# Shaping an antibody against an AraC family regulator

A leucine just past the end of a helix marks this site on the target, an AraC family transcriptional regulator from Clostridia. The starting antibody Fv gathers nonpolar light-chain side chains around it. Nothing here has been tested at the bench: all structures and binding effects are computed.

Target sequence: MKNQKHTVRKVIDYIEEHLEEELNLEQIAEHAGYSRFHLNRIFMDETGGTIHKYVQERRLTMAAEKLVDTDMDITQIAYDVGYQSQQAFSLAFKQVYLCPPGAYRKRGIYQPAKKRIQMHQASCFTVYGVCDRMGGIAA

Starting antibody: VH: QVQLVQSGAEVKKPGSSVKVSCKASGYTINDYVISWVRQAPGQGLEWIGGIDSNSGRTNYNAKFQGRVTITVDKSTTTAYMELSSLRSEDTAVYFCARQNLLGISPAMYVWGQGTTVTVSS VL: DIQMTQSPSSLSASVGDRVTITCKASQSVYLLLAWYQQKPGKAPKFLIYAASKLQSGVPDRFSGSGSGTDFTLTISSLQPEDFATYFCQQGWLKPYTFGQGTKLEIK

Co-folded model of the target and the binder:
Amino acid sequence: MKNQKHTVRKVIDYIEEHLEEELNLEQIAEHAGYSRFHLNRIFMDETGGTIHKYVQERRLTMAAEKLVDTDMDITQIAYDVGYQSQQAFSLAFKQVYLCPPGAYRKRGIYQPAKKRIQMHQASCFTVYGVCDRMGGIAA
Amino acid sequence: QVQLVQSGAEVKKPGSSVKVSCKASGYTINDYVISWVRQAPGQGLEWIGGIDSNSGRTNYNAKFQGRVTITVDKSTTTAYMELSSLRSEDTAVYFCARQNLLGISPAMYVWGQGTTVTVSS
Amino acid sequence: DIQMTQSPSSLSASVGDRVTITCKASQSVYLLLAWYQQKPGKAPKFLIYAASKLQSGVPDRFSGSGSGTDFTLTISSLQPEDFATYFCQQGWLKPYTFGQGTKLEIK
């Protein structure tokens, strides 16, 4: 439990730093010091979802923000968040946002599909408003 | 496993205010949206508004704008809904409900037990 | 505001019956439609999200269908514990709105 939470926290931090870059399970597992299979199991146990689903939903959230906040072409947004075509992006977006990207843009109200998962430490003593870190997680 | 426990029933006079609390338990790792929904006797459900527990950002039904304030205390995992200038038609059961933070499926998957507010002179 | 209209307003059925409740939106809500069950004196209980996806722990006799403006909740074989009022809710535009409810009575 405690070691697994620390591992998942490191994985989430790595994913979040690399969302708009090339990112694959092998790179994530290498960063965490685990096999791909073992890391997926640990991540599922702690978060209730797979690493691939987390990455996809986080990227679709970034796409949703771009749809509302910018006038970027939907095709360019699709490529920026790792899809090979606008058609593939639109299908994945509809699965998560339950509407086409174009309709989402016209509505103009941003809603994140997935926020960064926050892994809380088991205990934390506060001294003068400062929480002492356990397991090396930066604030 | 998340539970929402609300404060007890209130009897109020017209023109006064009521503040209902909604305490979450069993929650450890994620942000959420708490919505408030009311149900007048024999009536349907009416969405009042909601708050993102992390950012504190609120959204209100325009019908209640100016009379309602929704807040959250992160340290106690408790949300509050305050409704002012009460009238008899505000008599209802007030529910808090947890939505998926991801607003994508704004379904209210966990509900508090409800707080009866009676407004009478 | 998006108006949600349910049909019928009330329904009597026997245990084992197939029951269908409809919900119509005044404009497209795409797939952002949820269904709830409410028993007297209780808070609503979440059943279905995204028009057709069952929440964990909901019996598979419940199903939902539809998109856009027309949605259906079906109970394939009614059980005694299904006696309740059912509500649809759109989540496309704020304020989120509910149907007026369908009261299901077992005869």
């Amino acid at each position: 439990m405690k070691n697994q939470k620390h591992t998942v926290r490191k994985v989430i931090d790595y994913i979040e730093e690399h969302l708009e870059e090339e990112l694959n399970l092998e790179q994530i597992a290498e960063h965490a010091g685990y096999s791909r299979f073992h890391l997926n199991r640990i991540f599922m146990d702690e978060t209730g979802g797979t690493i691939h689903k987390y990455v996809q939903e986080r990227r679709l959230t970034m796409a949703a923000e771009k749809l509302v906040d910018t006038d970027m072409d939907i095709t360019q947004i699709a490529y920026d968040v790792g899809y090979q075509s606008q058609q593939a992006f639109s299908l994945a977006f509809k699965q998560v946002y339950l509407c086409p990207p174009g309709a989402y843009r016209k509505r103009g109200i941003y809603q994140p599909a997935k926020k960064r998962i926050q892994m809380h430490q088991a205990s934390c003593f506060t001294v003068y408003g400062v929480c002492d870190r356990m397991g090396g997680i930066a604030a | 496993q998340v539970q929402l426990v609300q404060s007890g029933a209130e009897v109020k006079k017209p023109g006064s205010s009521v503040k209902v609390s909604c305490k979450a338990s069993g929650y450890t790792i994620n942000d959420y949206v708490i919505s408030w929904v009311r149900q007048a006797p024999g009536q349907g459900l009416e969405w009042i508004g909601g708050i993102d527990s992390n950012s504190g950002r609120t959204n209100y039904n325009a019908k209640f704008q100016g009379r309602v304030t929704i807040t959250v205390d992160k340290s106690t995992t408790t949300a509050y809904m305050e409704l002012s200038s009460l009238r008899s038609e505000d008599t209802a059961v007030y529910f808090c409900a947890r939505q998926n933070l991801l607003g994508i499926s704004p379904a209210m998957y966990v509900w508090g037990q409800g707080t009866t507010v009676t407004v009478s002179s | 505001d998006i108006q949600m209209t349910q049909s019928p307003s009330s329904l009597s059925a026997s245990v084992g019956d197939r029951v269908t409740i409809t919900c119509k939106a005044s404009q497209s809500v795409y797939l952002l439609l949820a269904w709830y069950q409410q028993k007297p004196g209780k808070a609503p209980k979440f059943l279905i999200y995204a028009a057709s996806k069952l929440q964990s722990g909901v019996p598979d006799r419940f199903s939902g269908s539809g998109s856009g403006t027309d949605f259906t909740l079906t109970i394939s074989s009614l059980q005694p514990e299904d006696f309740a009022t059912y509500f649809c809710q759109q989540g496309w535009l704020k304020p989120y709105t509910f149907g007026q409810g369908t009261k299901l009575e077992i005869k």

Numbering is sequential along each chain and follows no antibody convention. The leucine, target Leu98, meets light Leu31, Leu32 and Ala50. Light Tyr30, Trp92 and Leu93 lie along the target between Cys99 and Arg107, while heavy CDR-H3 reaches target Val96, Pro112 and Ala113. Each mutant is compared with the parent sequence, the best design up to that point.

## Mutant 1

What follows from heavy T28Y + L102F + G103E with light Y30V?

Result: Predicted affinity decreases, and the parent sequence stays. In CDR-L1, valine only grazes the target, where light Tyr30 covers Cys99, Pro100 and Ala103. The antibody shifts, and light Leu31 loses target Leu98. There are gains: heavy Tyr28 meets target Thr126, heavy Phe102 adds target Lys115, and heavy Glu103 makes a backbone hydrogen bond to target Gln111. The light-chain losses may outweigh them.

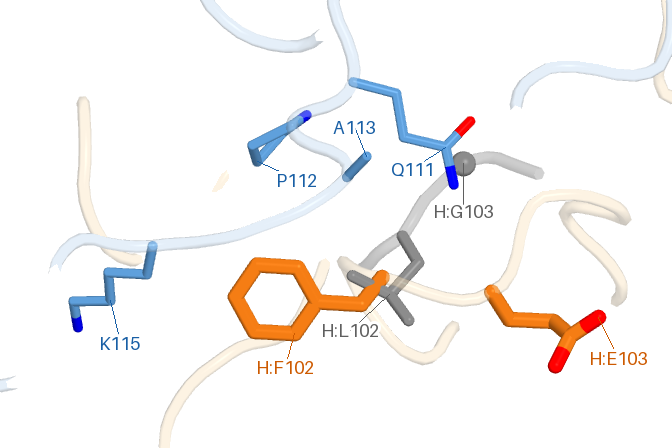
Heavy L102F + G103E near target Gln111, Pro112, Ala113 and Lys115 (blue), with old side chains gray, new ones orange, and the parent overlaid on the new pose. Dashes in these pictures mark polar contacts in a single prediction; a bond that most other predictions lack is treated as absent in the text.

## Mutant 2

How does light L31F + Y96I fare?

Result: The pair is predicted to be strongly deleterious and is dropped. Light Leu31 rests against target Leu98, and their backbones share a hydrogen bond; light Tyr96 has no lasting contact. A phenyl ring may fit poorly beside that leucine, but the mutant cannot be placed reliably enough to tell.

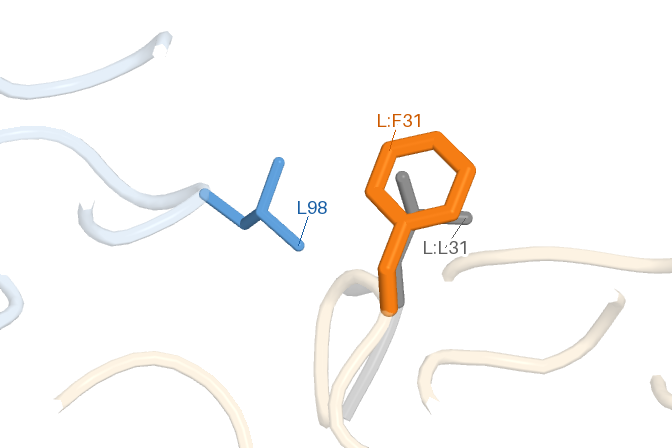
Light L31F beside target Leu98, with the parent overlaid on the new pose.

## Mutant 3

What is the effect of heavy S53P + I104D?

Result: It is predicted to be neutral, and the parent sequence is kept. Heavy position 53 makes no stable contact either way. Aspartate at heavy 104 gives up the isoleucine's packing against target Val96, suggesting that this nonpolar contact contributes little.

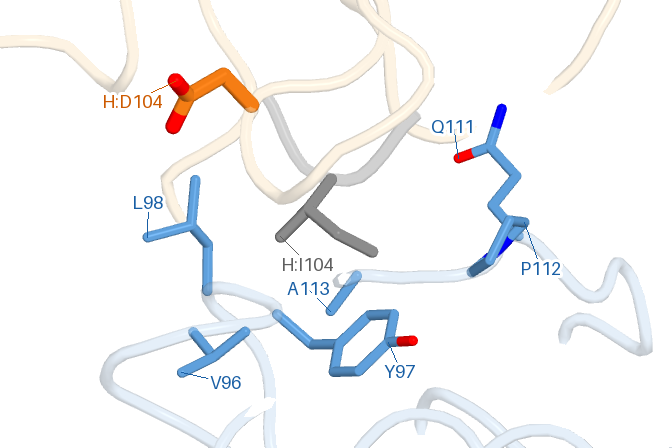
Heavy I104D with target Val96 to Leu98 and Gln111 to Ala113.

## Mutant 4

What happens with heavy G103A + I104L and light Y30I + L32K?

Result: The predicted effect is negative, so none is retained. Light Tyr30 gives up the ring that lies against target Pro100, and a charged lysine replaces light Leu32, a partner of target Leu98. Either change could spoil nonpolar packing, although no dependable pose is available to separate them from the CDR-H3 mutations.

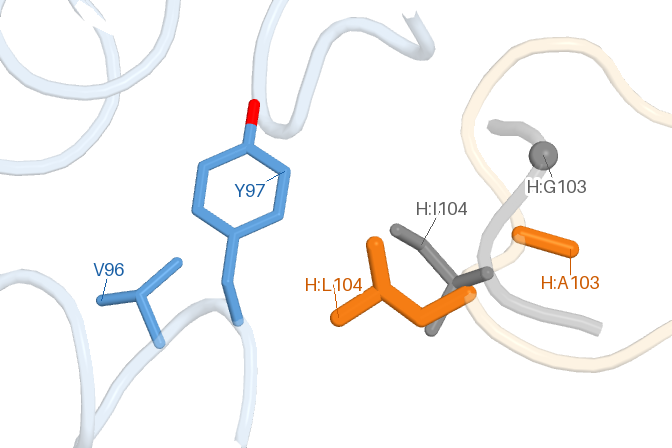
Heavy G103A + I104L near target Val96 and Tyr97, with the parent overlaid on the new pose.

## Mutant 5

How does binding respond to heavy T28A + D31N + D52G with light W92A?

Result: Predicted affinity decreases sharply, and the mutant is set aside. The three heavy residues have little or no target contact in the parent. Light Trp92, however, lies against target Cys99, Ala103 and Arg107, with a backbone hydrogen bond to the arginine. Removing its broad ring is the likeliest cause, though the new arrangement is uncertain.

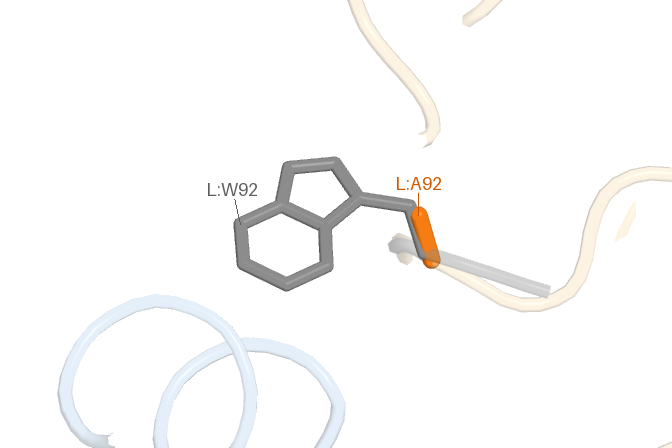
Light W92A, with the parent overlaid on the new pose and no target residue near enough to draw.

## Mutant 6

What does heavy I29V + I104A with light Y30D + L31I do?

Result: It is predicted to weaken binding greatly and is discarded. No reliable pose emerges. Aspartate at light 30 offers a charge to the largely nonpolar target Cys99, Pro100 and Ala103, while isoleucine at light 31 branches close to the backbone that bonds to target Leu98. Both seem likelier causes than trimming heavy Ile104, whose contact appears dispensable in mutant 3.

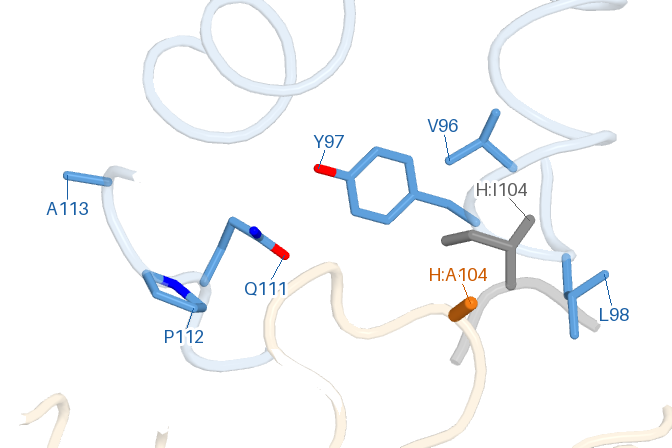
Heavy I104A with target Val96 to Leu98 and Gln111 to Ala113.

## Mutant 7

What comes of heavy I29N with light K94N?

Result: Predicted affinity is essentially unchanged, and the parent sequence stands. The pose moves, but neither position, in CDR-H1 or CDR-L3, holds a steady contact before or after mutation.

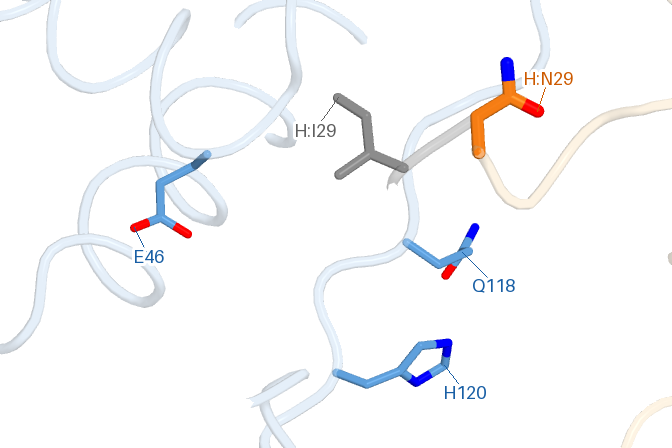
Heavy I29N with target Glu46, Gln118 and His120.

## Mutant 8

How does heavy P106N with light Y30F fare?

Result: The pair is predicted to be beneficial, and this mutant becomes the parent sequence. Heavy Pro106 has no stable contact, whereas asparagine, with its polar amide, hydrogen-bonds to target Gln111. Light Phe30 keeps the ring packing against target Cys99, Pro100 and Ala103. The antibody shifts, and heavy Ile104 leaves target Val96. The new hydrogen bond plausibly explains the gain, but neither mutation is tested alone.

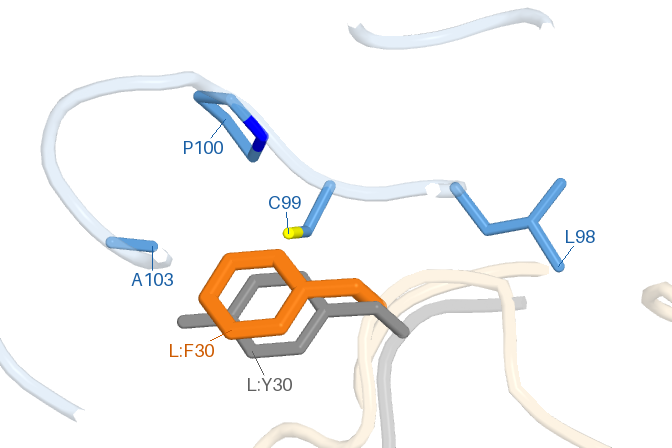
Light Y30F beside target Leu98, Cys99, Pro100 and Ala103.

## Mutant 9

What follows from heavy N106L with light F30M + L31E + W92Q?

Result: The predicted effect is strongly negative, and the mutations are dropped. Leucine lacks the amide of heavy Asn106, which bonds to target Gln111. Both light-chain rings around target Cys99 and Ala103 disappear, and a charge replaces a partner of target Leu98. With no trustworthy pose, any of these could be responsible.

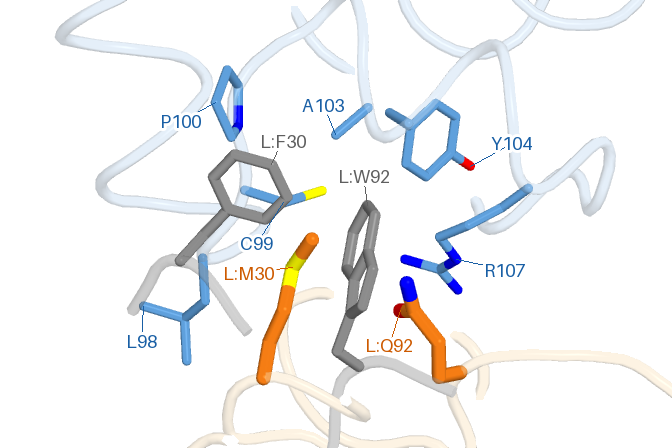
Light F30M + W92Q near target Leu98 to Pro100, Ala103, Tyr104 and Arg107.

## Mutant 10

What happens with heavy L101P + L102Y + I104P and light F30Y?

Result: Predicted affinity increases, making this the parent sequence. In the preceding pose, heavy Leu101 and Leu102 have no lasting contacts. Now the antibody shifts, heavy Pro101 makes a backbone hydrogen bond to target Gln111, and heavy Tyr102 spreads across target Pro112, Ala113, Lys115 and Val130. Heavy Pro104 keeps the isoleucine's contact with target Tyr97 and trades target Gln111 and Ala113 for Leu98.

Light 30 returns to tyrosine with the same partners. The prolines may stiffen CDR-H3 in a shape that presents the new ring well, though the individual contributions are unresolved.

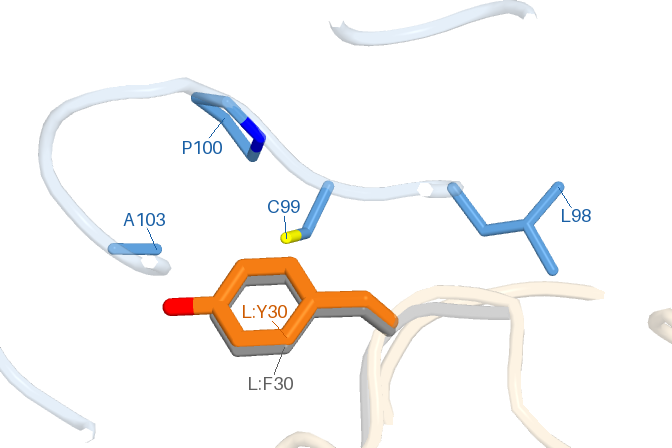
Light F30Y near target Leu98 to Pro100 and Ala103, with the parent overlaid on the new pose.

## Mutant 11

What is the effect of heavy Y102N with light Y30V + Y49K + L93R?

Result: The set is predicted to be highly deleterious and is not kept. It removes the rings at heavy 102 and light 30, along with light framework Tyr49, which lies against target Tyr128 and hydrogen-bonds to the backbone of target Gly129. Arginine replacing light Leu93 could also repel its partner, target Arg107. These are inferences from the parent, since the mutant's placement is uncertain.

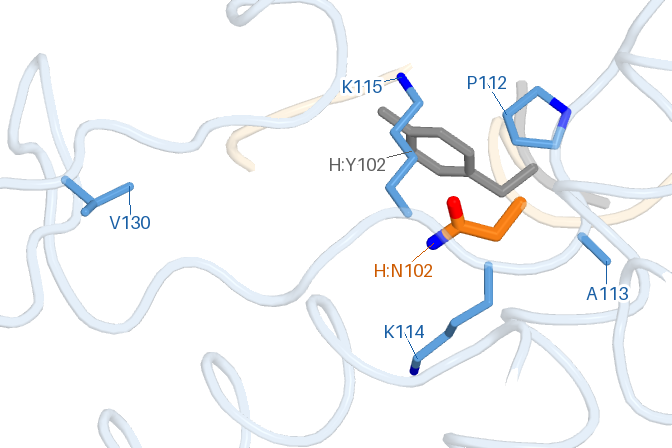
Heavy Y102N with target Pro112 to Lys115 and Val130.

## Mutant 12

What does heavy G103P with light K94Y do?

Result: Predicted affinity decreases steeply, so the parent sequence remains. Heavy Gly103 makes a backbone hydrogen bond to target Gln111; proline, rigid and without an amide hydrogen, instead touches target Tyr97 and Ala113. Light Tyr94 gains target Ile109, but the antibody moves and light Leu32 and Ala50 both lose target Leu98. The new contacts apparently fail to repay these losses.

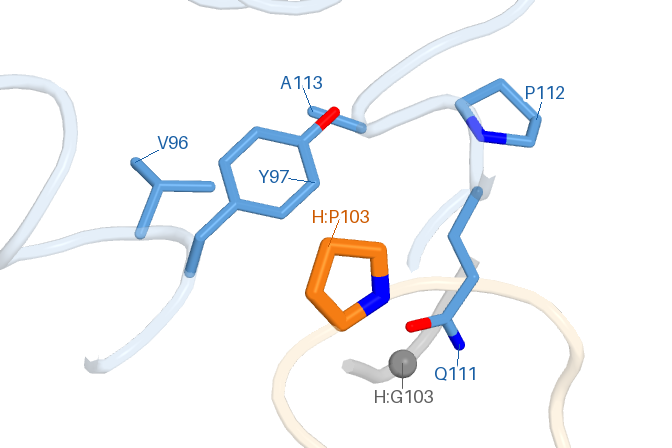
Heavy G103P near target Val96, Tyr97 and Gln111 to Ala113, with the parent overlaid on the new pose.

## Mutant 13

How does binding respond to heavy Y102L + Y109H?

Result: The pair is predicted to weaken binding and is rejected. Leucine at heavy 102 only brushes target Ala113. Histidine at heavy 109 loses the tyrosine's packing against target Val127 and Tyr128 and its backbone hydrogen bond to the latter. In the shifted pose, heavy Pro101 and Pro104 also lose target Gln111 and Leu98, respectively. The large rings may help seat the whole loop.

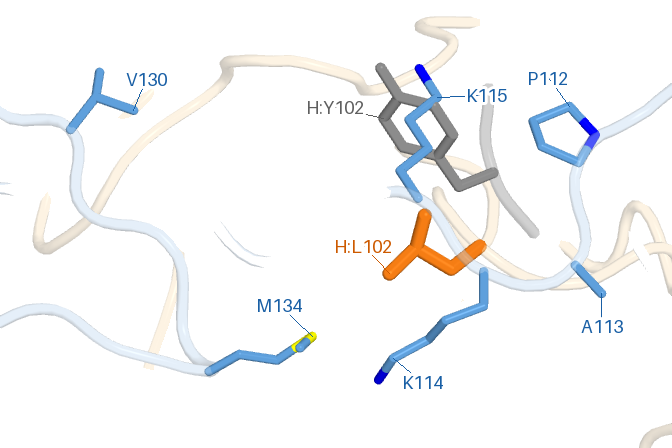
Heavy Y102L with target Pro112 to Lys115, Val130 and Met134.

## Mutant 14

What comes of heavy D31T + A107S?

Result: The predicted effect is negative, and neither is carried forward. Heavy Asp31 forms a salt bridge with target Lys115 that uncharged threonine cannot keep. Serine at heavy 107 loses the alanine's packing and backbone hydrogen bond with target Tyr128. Heavy Asp52 picks up the lysine as the pose shifts, so the cost may lie more in the loosened CDR-H3, which also sheds contacts with target Leu98, Gln111 and Pro112.

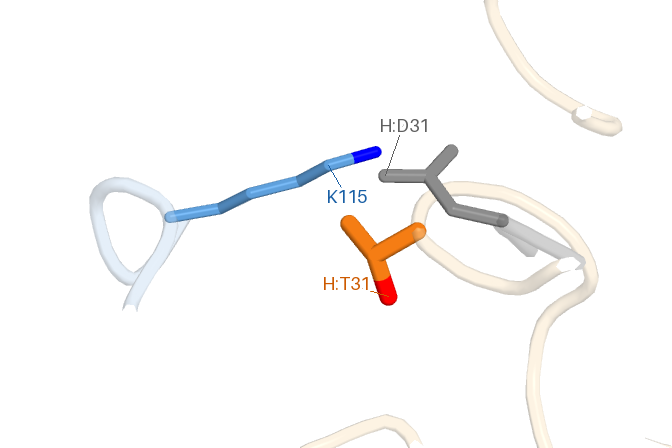
Heavy D31T beside target Lys115.

## Mutant 15

How does heavy N54D + G103P fare?

Result: It is predicted to be deleterious, leaving the parent sequence in place. Heavy Asp54 gives a previously unengaged CDR-H2 position a salt bridge to target Lys115. However, heavy positions 101 and 103 both lose their backbone hydrogen bonds to target Gln111. Together with mutant 12, this suggests that proline suits heavy 103 poorly.

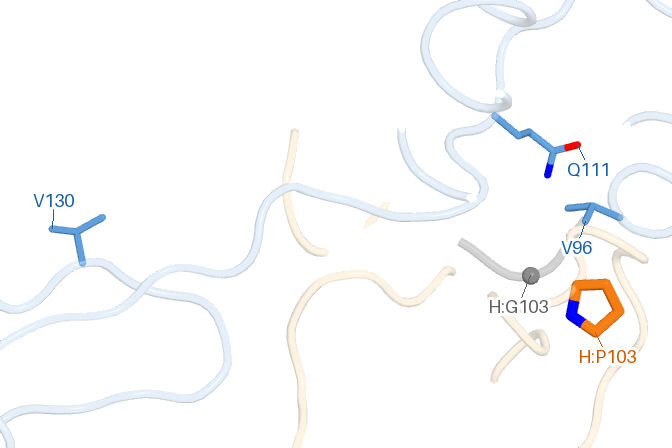
Heavy G103P with target Val96, Gln111 and Val130.

## Mutant 16

What follows from heavy Y27F + N30E + N106S with light L31H?

Result: The set is predicted to weaken binding markedly and is dropped. Heavy Phe27 loses the tyrosine's contact with target Phe125, and heavy Glu30 merely skims target Lys115. The shorter heavy Ser106 no longer bonds to target Gln111, nor does heavy Pro101 in the shifted pose. Light His31 still meets target Leu98, though with a more polar side chain. The lost hydrogen bonds may matter, but the contacts single out no one mutation.

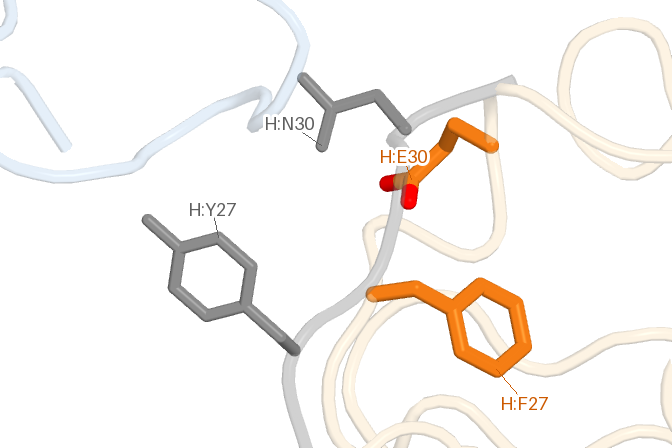
Heavy Y27F + N30E, with the parent overlaid on the new pose and no target residue near enough to draw.

## The resulting design

The best design is mutant 10, which carries heavy L101P + L102Y + I104P + P106N and the original light chain. It is predicted to bind far better than the start, with moderate confidence in the modelled interface.

Final antibody: VH: QVQLVQSGAEVKKPGSSVKVSCKASGYTINDYVISWVRQAPGQGLEWIGGIDSNSGRTNYNAKFQGRVTITVDKSTTTAYMELSSLRSEDTAVYFCARQNPYGPSNAMYVWGQGTTVTVSS VL: DIQMTQSPSSLSASVGDRVTITCKASQSVYLLLAWYQQKPGKAPKFLIYAASKLQSGVPDRFSGSGSGTDFTLTISSLQPEDFATYFCQQGWLKPYTFGQGTKLEIK

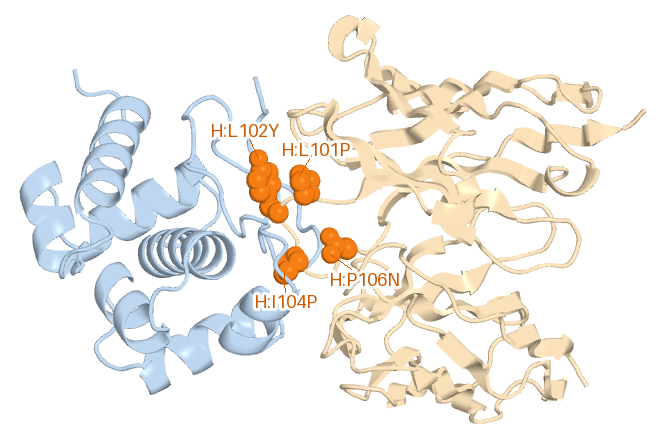
The whole final complex, with the target pale blue, the antibody pale orange and side chains that differ from the start as orange spheres.

## What this target wants

Because mutations are always tested in groups, preferences at single positions are inferences. On the light chain, the predictions favor nonpolar Leu31, Leu32 and Ala50 around target Leu98, tyrosine or phenylalanine at position 30 over target Cys99, Pro100 and Ala103, and Trp92 with Leu93 against target Arg107.

On the heavy chain, they favor a CDR-H3 that hydrogen-bonds to target Gln111 through Pro101, Gly103 and Asn106. Within that loop, heavy Tyr102 covers the patch around target Pro112, and heavy Pro104 meets target Tyr97 and Leu98. Target Tyr128 is held by the small heavy Ala107 and the rings of heavy Tyr109 and light Phe46 and Tyr49, while acidic heavy Asp31 pairs with target Lys115.

The predictions argue against replacing heavy Gly103 or light Leu31, stripping the interface rings, or putting charges against the nonpolar patch around target Leu98. An added salt bridge or peripheral contact brings no predicted gain when the hold on target Leu98 or Gln111 loosens.